# A nanobody against a DUF1330 domain-containing protein

The target was a DUF1330 domain-containing protein from Bacteroidota.

Target sequence: MIVYYINSYDIEDEAEFEKYPPKVRPLLEKYGAEVLASDTNALPVEGTARKMNAIIKFPSLEAALQCYNDPEYAAIKEIRHRSVKNCTMVLVKAFEKEL

Starting nanobody: QVQLVESGGGLVQAGGSLRLSCAASGFTSSIYAAYWYRQAPGKEREWVAAINLRTGTTRYADSVKGRFTISRDNAKNTVYLQMNSLKPEDTAVYYCNVFALLSDYEARDYWGQGTQVTVSA

Structure prediction before any mutation:
Amino acid sequence: MIVYYINSYDIEDEAEFEKYPPKVRPLLEKYGAEVLASDTNALPVEGTARKMNAIIKFPSLEAALQCYNDPEYAAIKEIRHRSVKNCTMVLVKAFEKEL
Amino acid sequence: QVQLVESGGGLVQAGGSLRLSCAASGFTSSIYAAYWYRQAPGKEREWVAAINLRTGTTRYADSVKGRFTISRDNAKNTVYLQMNSLKPEDTAVYYCNVFALLSDYEARDYWGQGTQVTVSA
């Protein structure tokens, strides 16, 4: 079953954060992920919006969790922790059948 | 009731060794990974080591690489951190952290309460 990471956060240290995407990209590829959106200037419609919003498709829940828990990600994750605030990451399930 | 209990901390002279243990109890579900973090007084918590409990793959922070080894005993549901060639800079409270999938709708991080490691000059 296809799942999506819905990730949002505010980037506080842009220079440090710039190290993050090129390091995470090989891990996303390893687990068959596809970045559907990565927007640093999302339009706030309601509530307190975060500046960075990303949608990342994974082929399964197992793939998404194995990516997050890959030891290679442990060090990469620390770059994100040092450089962003107000981060949330949630996994959502795709509909079983396309509408 | 899920619990993580760290043990094995203490006082040791520089150049010495300690082995930390993190015993997990109450888990009936998938534990994906385990981590060691440390926090020295007045400093931010830092990541030290990671192990994927399904593959056995490991990774270390540069500051401990070659001196520390993370390992597991799945039969005892326990994760270890072997710390060799200890330096005064390794003085910190060490925390065990695990990621577990409880169901398709619930994943959680669990943290131990920490064990003190003090390395004297």

All structures and changes in binding described here were predicted, not measured.

## Y32W and A33L

Together, Y32W and A33L were predicted to destabilize the complex greatly. In the starting template's CDR1, Y32 hydrogen-bonded to target E62 and lay against L65, Q66 and N69, while binder A33 met target N69. The variant could not be placed reliably, so crowding by the larger side chains remained an inference.

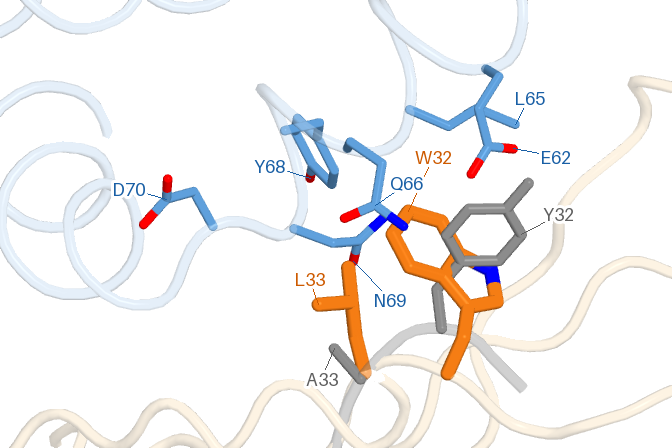
Y32W and A33L laid onto the template pose, with old side chains gray, new ones orange and target residues, including E62 and N69, blue. Here and below, any dashes link polar atoms that lie close in one sampled model; the text counts only contacts that most of the models share.

## T55G

In this binder, T55G did not appreciably alter predicted binding. Neither residue at this CDR2 position held a steady target contact, although nearby binder T57 lost touch with target P71. The template was kept.

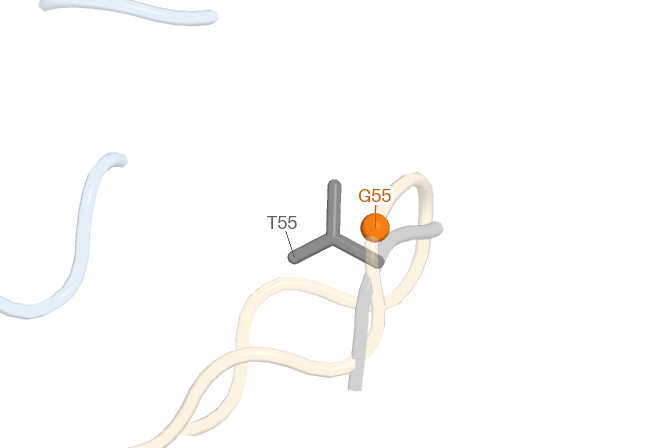
T55G, with no target residue close enough to be drawn.

## N52D

N52D was a large predicted loss for binding. In CDR2, N52 had hydrogen-bonded to target Q66 and rested against P71. No dependable binding mode emerged for aspartate, which is similar in shape but charged and lacks the amide's hydrogen-bond donor.

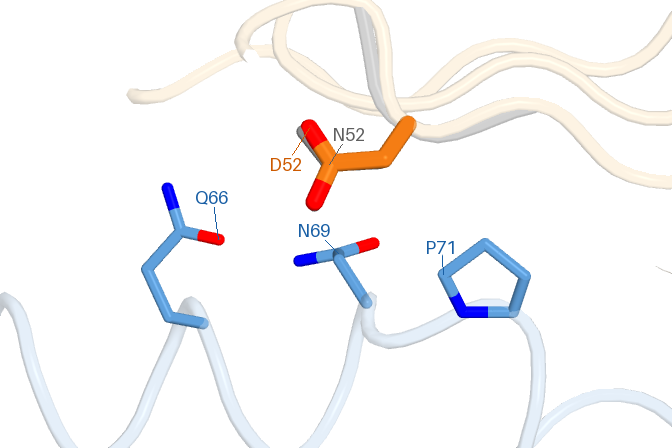
N52D laid onto the template pose, beside target Q66, N69 and P71.

## A33H and T57V

A33H with T57V rendered the binder far less potent in predicted binding. Binder A33 had touched target N69, and binder T57 target P71; the new contacts were uncertain. This second failure involving a larger residue 33 suggested limited room there, although neither substitution was isolated.

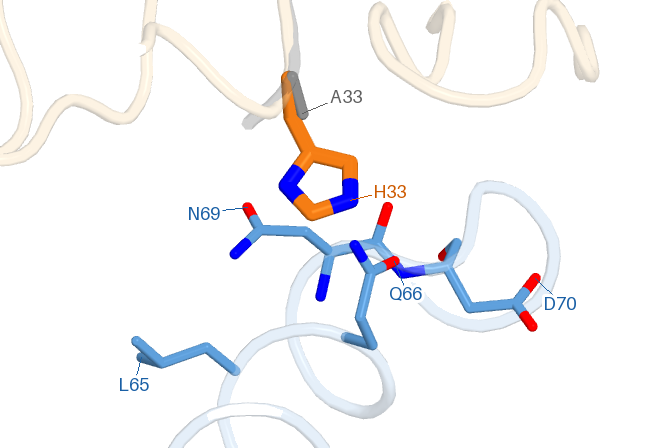
A33H laid onto the template pose, near target Q66 and N69.

## D109H

D109H made predicted binding stronger, and this design became the template. The CDR3 aspartate had no lasting target contact, whereas histidine both hydrogen-bonded to target Y68 and lay against it. A polar aromatic ring probably suited the tyrosine by offering both interactions at once.

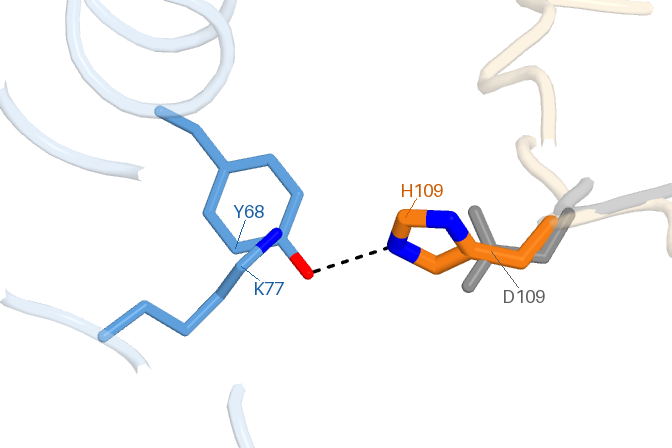
D109H with target Y68 and K77.

## Y32R and I51V

With Y32R and I51V, the design was predicted to rank far below the template. R32 formed a salt bridge to target E62 but gave up tyrosine's packing against L65, Q66 and N69. Binder Y35 also lost its hydrogen bond to target N69, and binder R59 its salt bridge to target E72. Residue 51 only grazed target P71 in either form. The new charge pair apparently could not repay these losses.

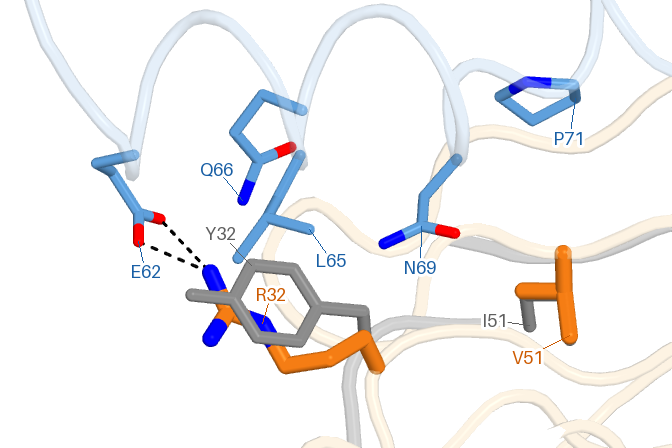
Y32R and I51V with target E62, L65, Q66, N69 and P71.

## A50S

A50S markedly destabilized the modelled complex. The CDR2 alanine had sat against target P71, while serine only brushed P71 and A74. A hydroxyl is costly to strip of water, and this nonpolar patch probably offered it little in return.

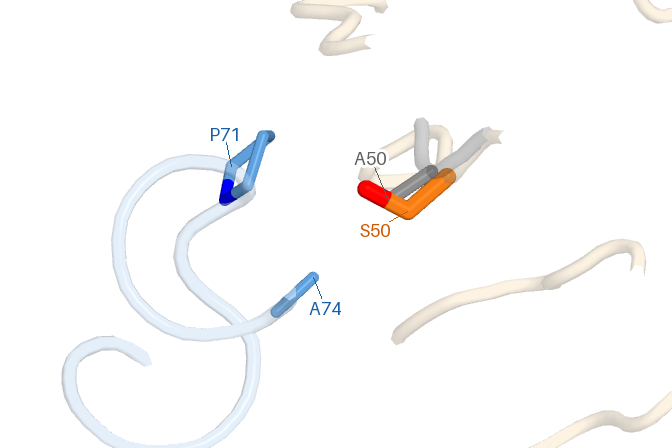
A50S with target P71 and A74.

## L101W

L101W sharply reduced predicted binding. The CDR3 leucine had contacted target L65, and tryptophan reached both L65 and L61. The contacts did not explain the loss, but broader coverage was evidently no guarantee of a better fit.

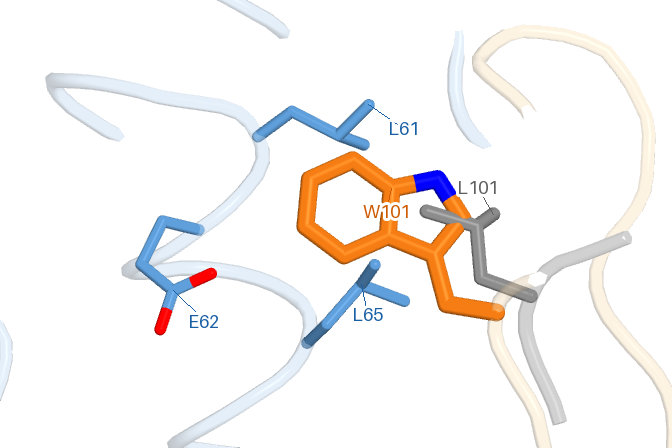
L101W with target L61, E62 and L65.

## N52T and D104W

N52T with D104W amounted to a heavy loss for computed binding, with no trustworthy structure of the complex. Binder D104 had scarcely reached target K93, whereas binder N52 had engaged target Q66 and P71. Removal of the amide was again a plausible cause, though the bulky tryptophan could have contributed.

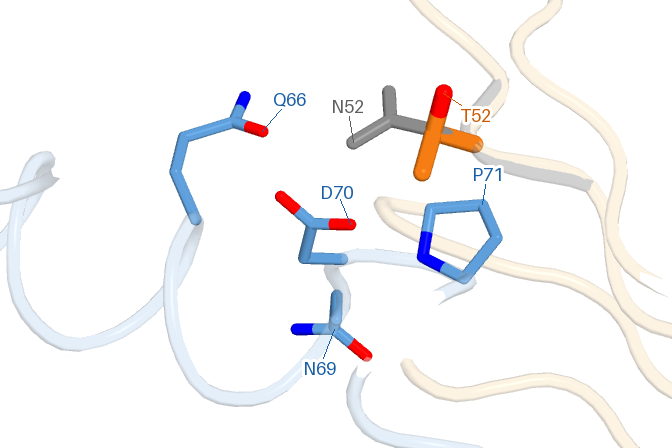
N52T laid onto the template pose, near target Q66, N69 and P71.

## T57S and R59G

T57S and R59G rendered the binder more potent in predicted binding, and both entered the template. S57 still rested on target P71. G59 barely reached that proline and surrendered arginine's salt bridge to target E72, but binder N52 gained a hydrogen bond to the backbone of target N69. Smaller side chains may have let CDR2 settle more favorably.

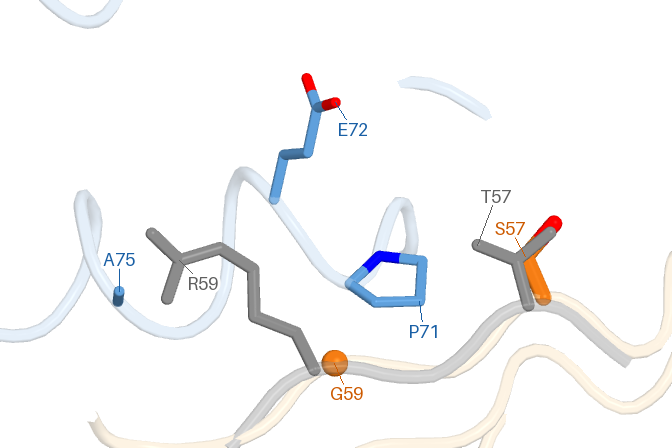
T57S and R59G with target P71, E72 and A75.

## Y35R and A50N

Y35R and A50N made predicted binding much weaker. R35 preserved tyrosine's hydrogen bond to target N69, but lost its contact with A74 and brought positive charge close to target K77. Binder N50 still lay against target P71. Charge repulsion, a polar group at position 50, or both could have been responsible.

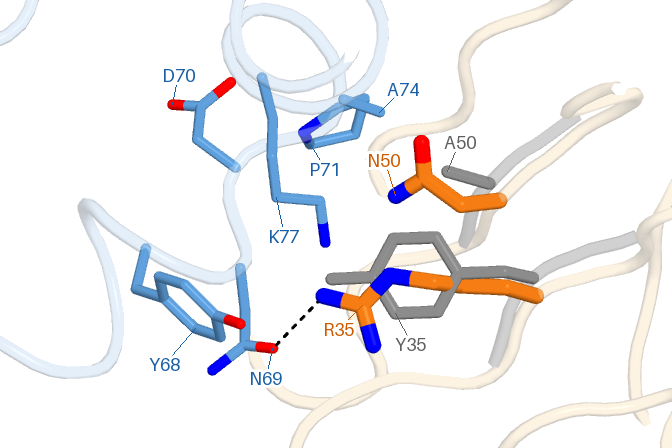
Y35R and A50N with target N69, P71, A74 and K77.

## N52L and S57I

With N52L and S57I, the design was expected to rank below the template. Both new side chains touched target P71, and L52 also met target N69, but leucine could not reproduce asparagine's hydrogen bonds to Q66 and the N69 backbone. Binder Y32 also lost contact with target N69. Nonpolar contact seemed a poor replacement for those bonds.

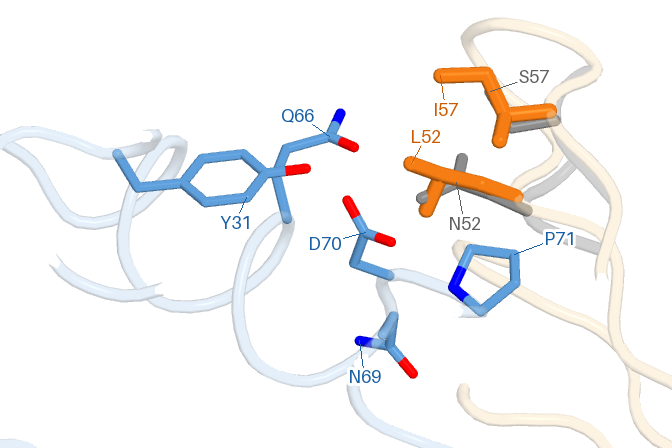
N52L and S57I with target Q66, N69 and P71.

## Y32L and A33G

Y32L and A33G stabilized the predicted complex and were carried forward. L32 retained only the contact with target L65, and G33 just skimmed target N69. Elsewhere, binder R54 gained a hydrogen bond and packing with target Q66. Trimming CDR1 may have allowed this rearrangement, although neither substitution could be credited alone.

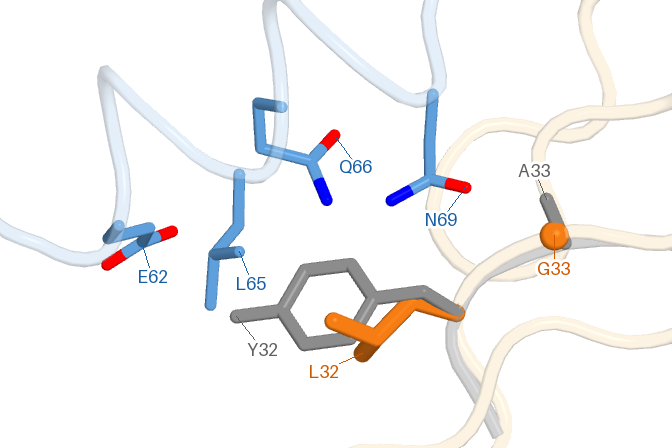
Y32L and A33G with target E62, L65, Q66 and N69.

## S30R and Y35W

S30R with Y35W left predicted binding about the same. R30 formed a salt bridge to target E62 where serine had no steady partner. W35 lost tyrosine's hydrogen bond to target N69, and binder N52 and F99 also lost contacts with that residue. The gains and losses either cancelled or mattered little, and the template stood.

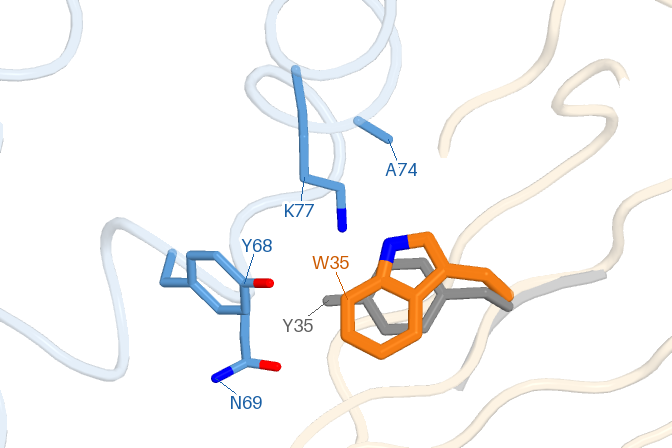
Y35W with target Y68, N69, A74 and K77.

## S30R and D104E

S30R and D104E were a non-event for predicted binding and were not retained. R30 again paired with target E62, while the longer E104 formed a salt bridge to target K93, which aspartate had only grazed. Competition from water may have made these charge pairs worth little.

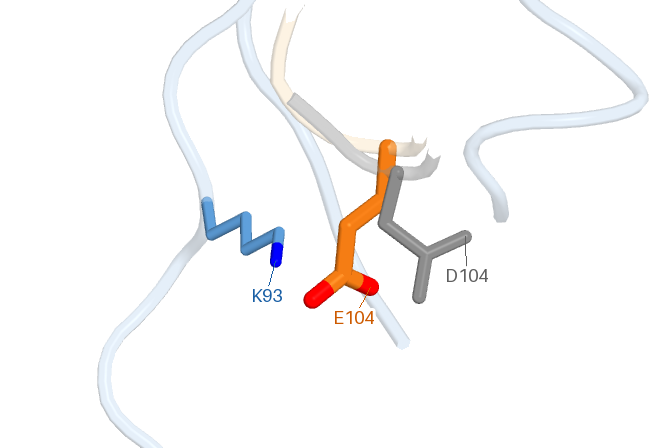
D104E with target K93.

## Y35W and R54G

Y35W and R54G rendered the binder neither clearly more nor less potent in the prediction, so the template remained. G54 gave up arginine's interactions with target E62 and Q66, and W35 made only glancing contacts. Binder F99 left target N69, while binder Y37 gained contact with target E78, perhaps in compensation.

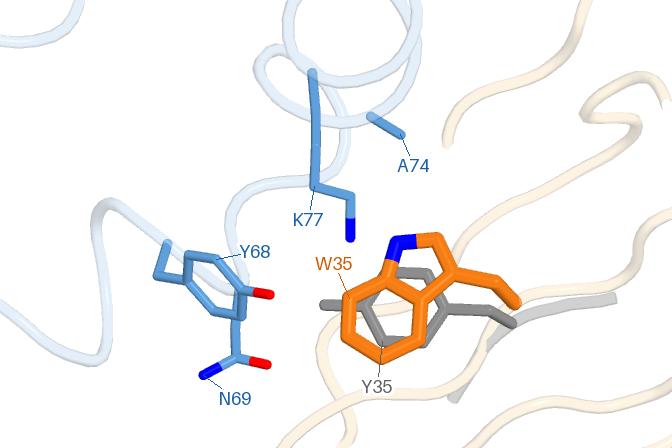
Y35W beside target Y68, N69, A74 and K77.

## G59W and F99Y

G59W and F99Y made computed binding far weaker. Binder F99 had nestled against target L65, Y68 and N69, while binder G59 had hardly touched target P71. Without a reliable structure, the effect of bulk at 59 could not be separated from that of a hydroxyl at 99.

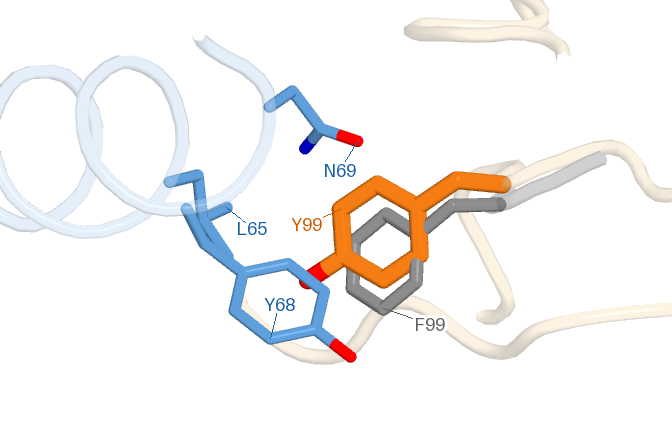
F99Y laid onto the template pose, near target L65, Y68 and N69.

## I31L and D104E

With I31L and D104E, the design was predicted to rank alongside the template, which was kept. Binder residue 31 had no steady target contact in either form. E104 again turned a marginal contact with target K93 into a salt bridge, without evident benefit.

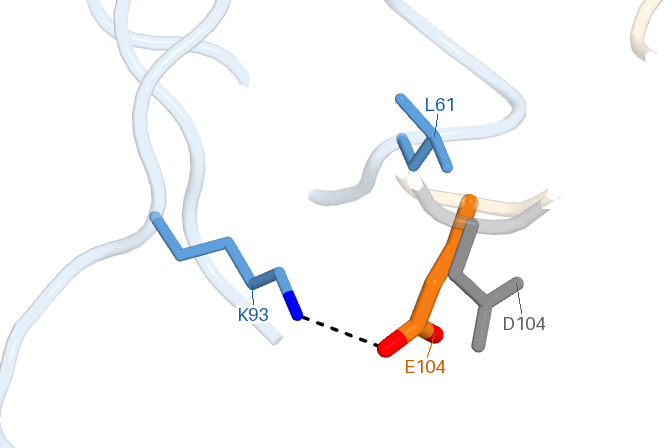
D104E with target L61 and K93.

## Y35W

Y35W alone left the predicted stability of the complex essentially unchanged and was not adopted. Tyrosine's hydrogen bond to target N69 and packing against A74 gave way to light contacts with Y68, N69, A74 and K77. Binder N52 and F99 lost their hold on target N69, but the backbone of binder G33 gained a hydrogen bond to it, possibly offsetting the losses.

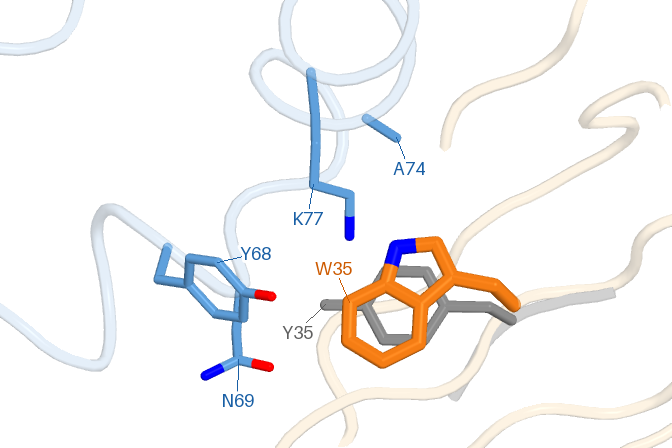
Y35W near target Y68, N69, A74 and K77.

## The resulting design

The best design carried Y32L, A33G, T57S, R59G and D109H, and was predicted to bind far better than the starting nanobody.

Final sequence: QVQLVESGGGLVQAGGSLRLSCAASGFTSSILGAYWYRQAPGKEREWVAAINLRTGSTGYADSVKGRFTISRDNAKNTVYLQMNSLKPEDTAVYYCNVFALLSDYEARHYWGQGTQVTVSA

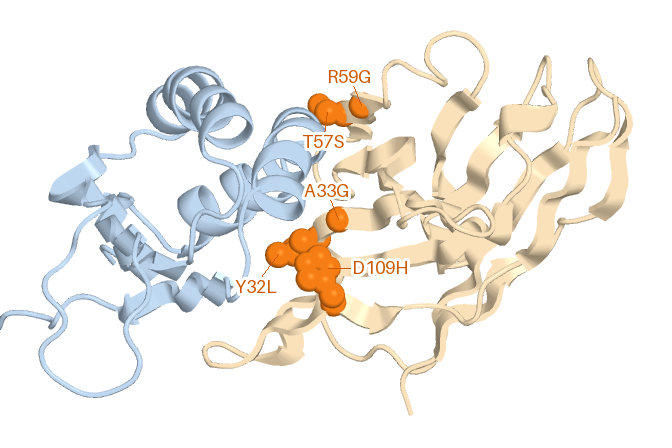
The final complex, with the target pale blue, the binder pale orange and substituted side chains as orange spheres.

## What the target wanted from a binder

The predictions favored a close, largely uncharged fit to the target's helical surface from E62 to E78. Binder L32, F99 and L101 supplied nonpolar contact around target L65, and H109 offered a hydrogen-bonding ring to target Y68. Around target P71, the preferred binder residues were a small nonpolar A50 and the amide of N52, which bonded to target Q66 and the N69 backbone. Binder position 35 accepted tyrosine or tryptophan. Framework W47 covered target A74, A75 and E78 but was never varied.

Smaller side chains were favored as pairs at binder positions 32 and 33 and at 57 and 59, while added salt bridges from 30 and 104 brought no clear gain. The predictions argued against a polar residue at 50, replacement of N52 and tryptophan at 101. On the less certain evidence of paired substitutions, they also disfavored bulk at 33, arginine at 32 or 35, and G59W combined with F99Y.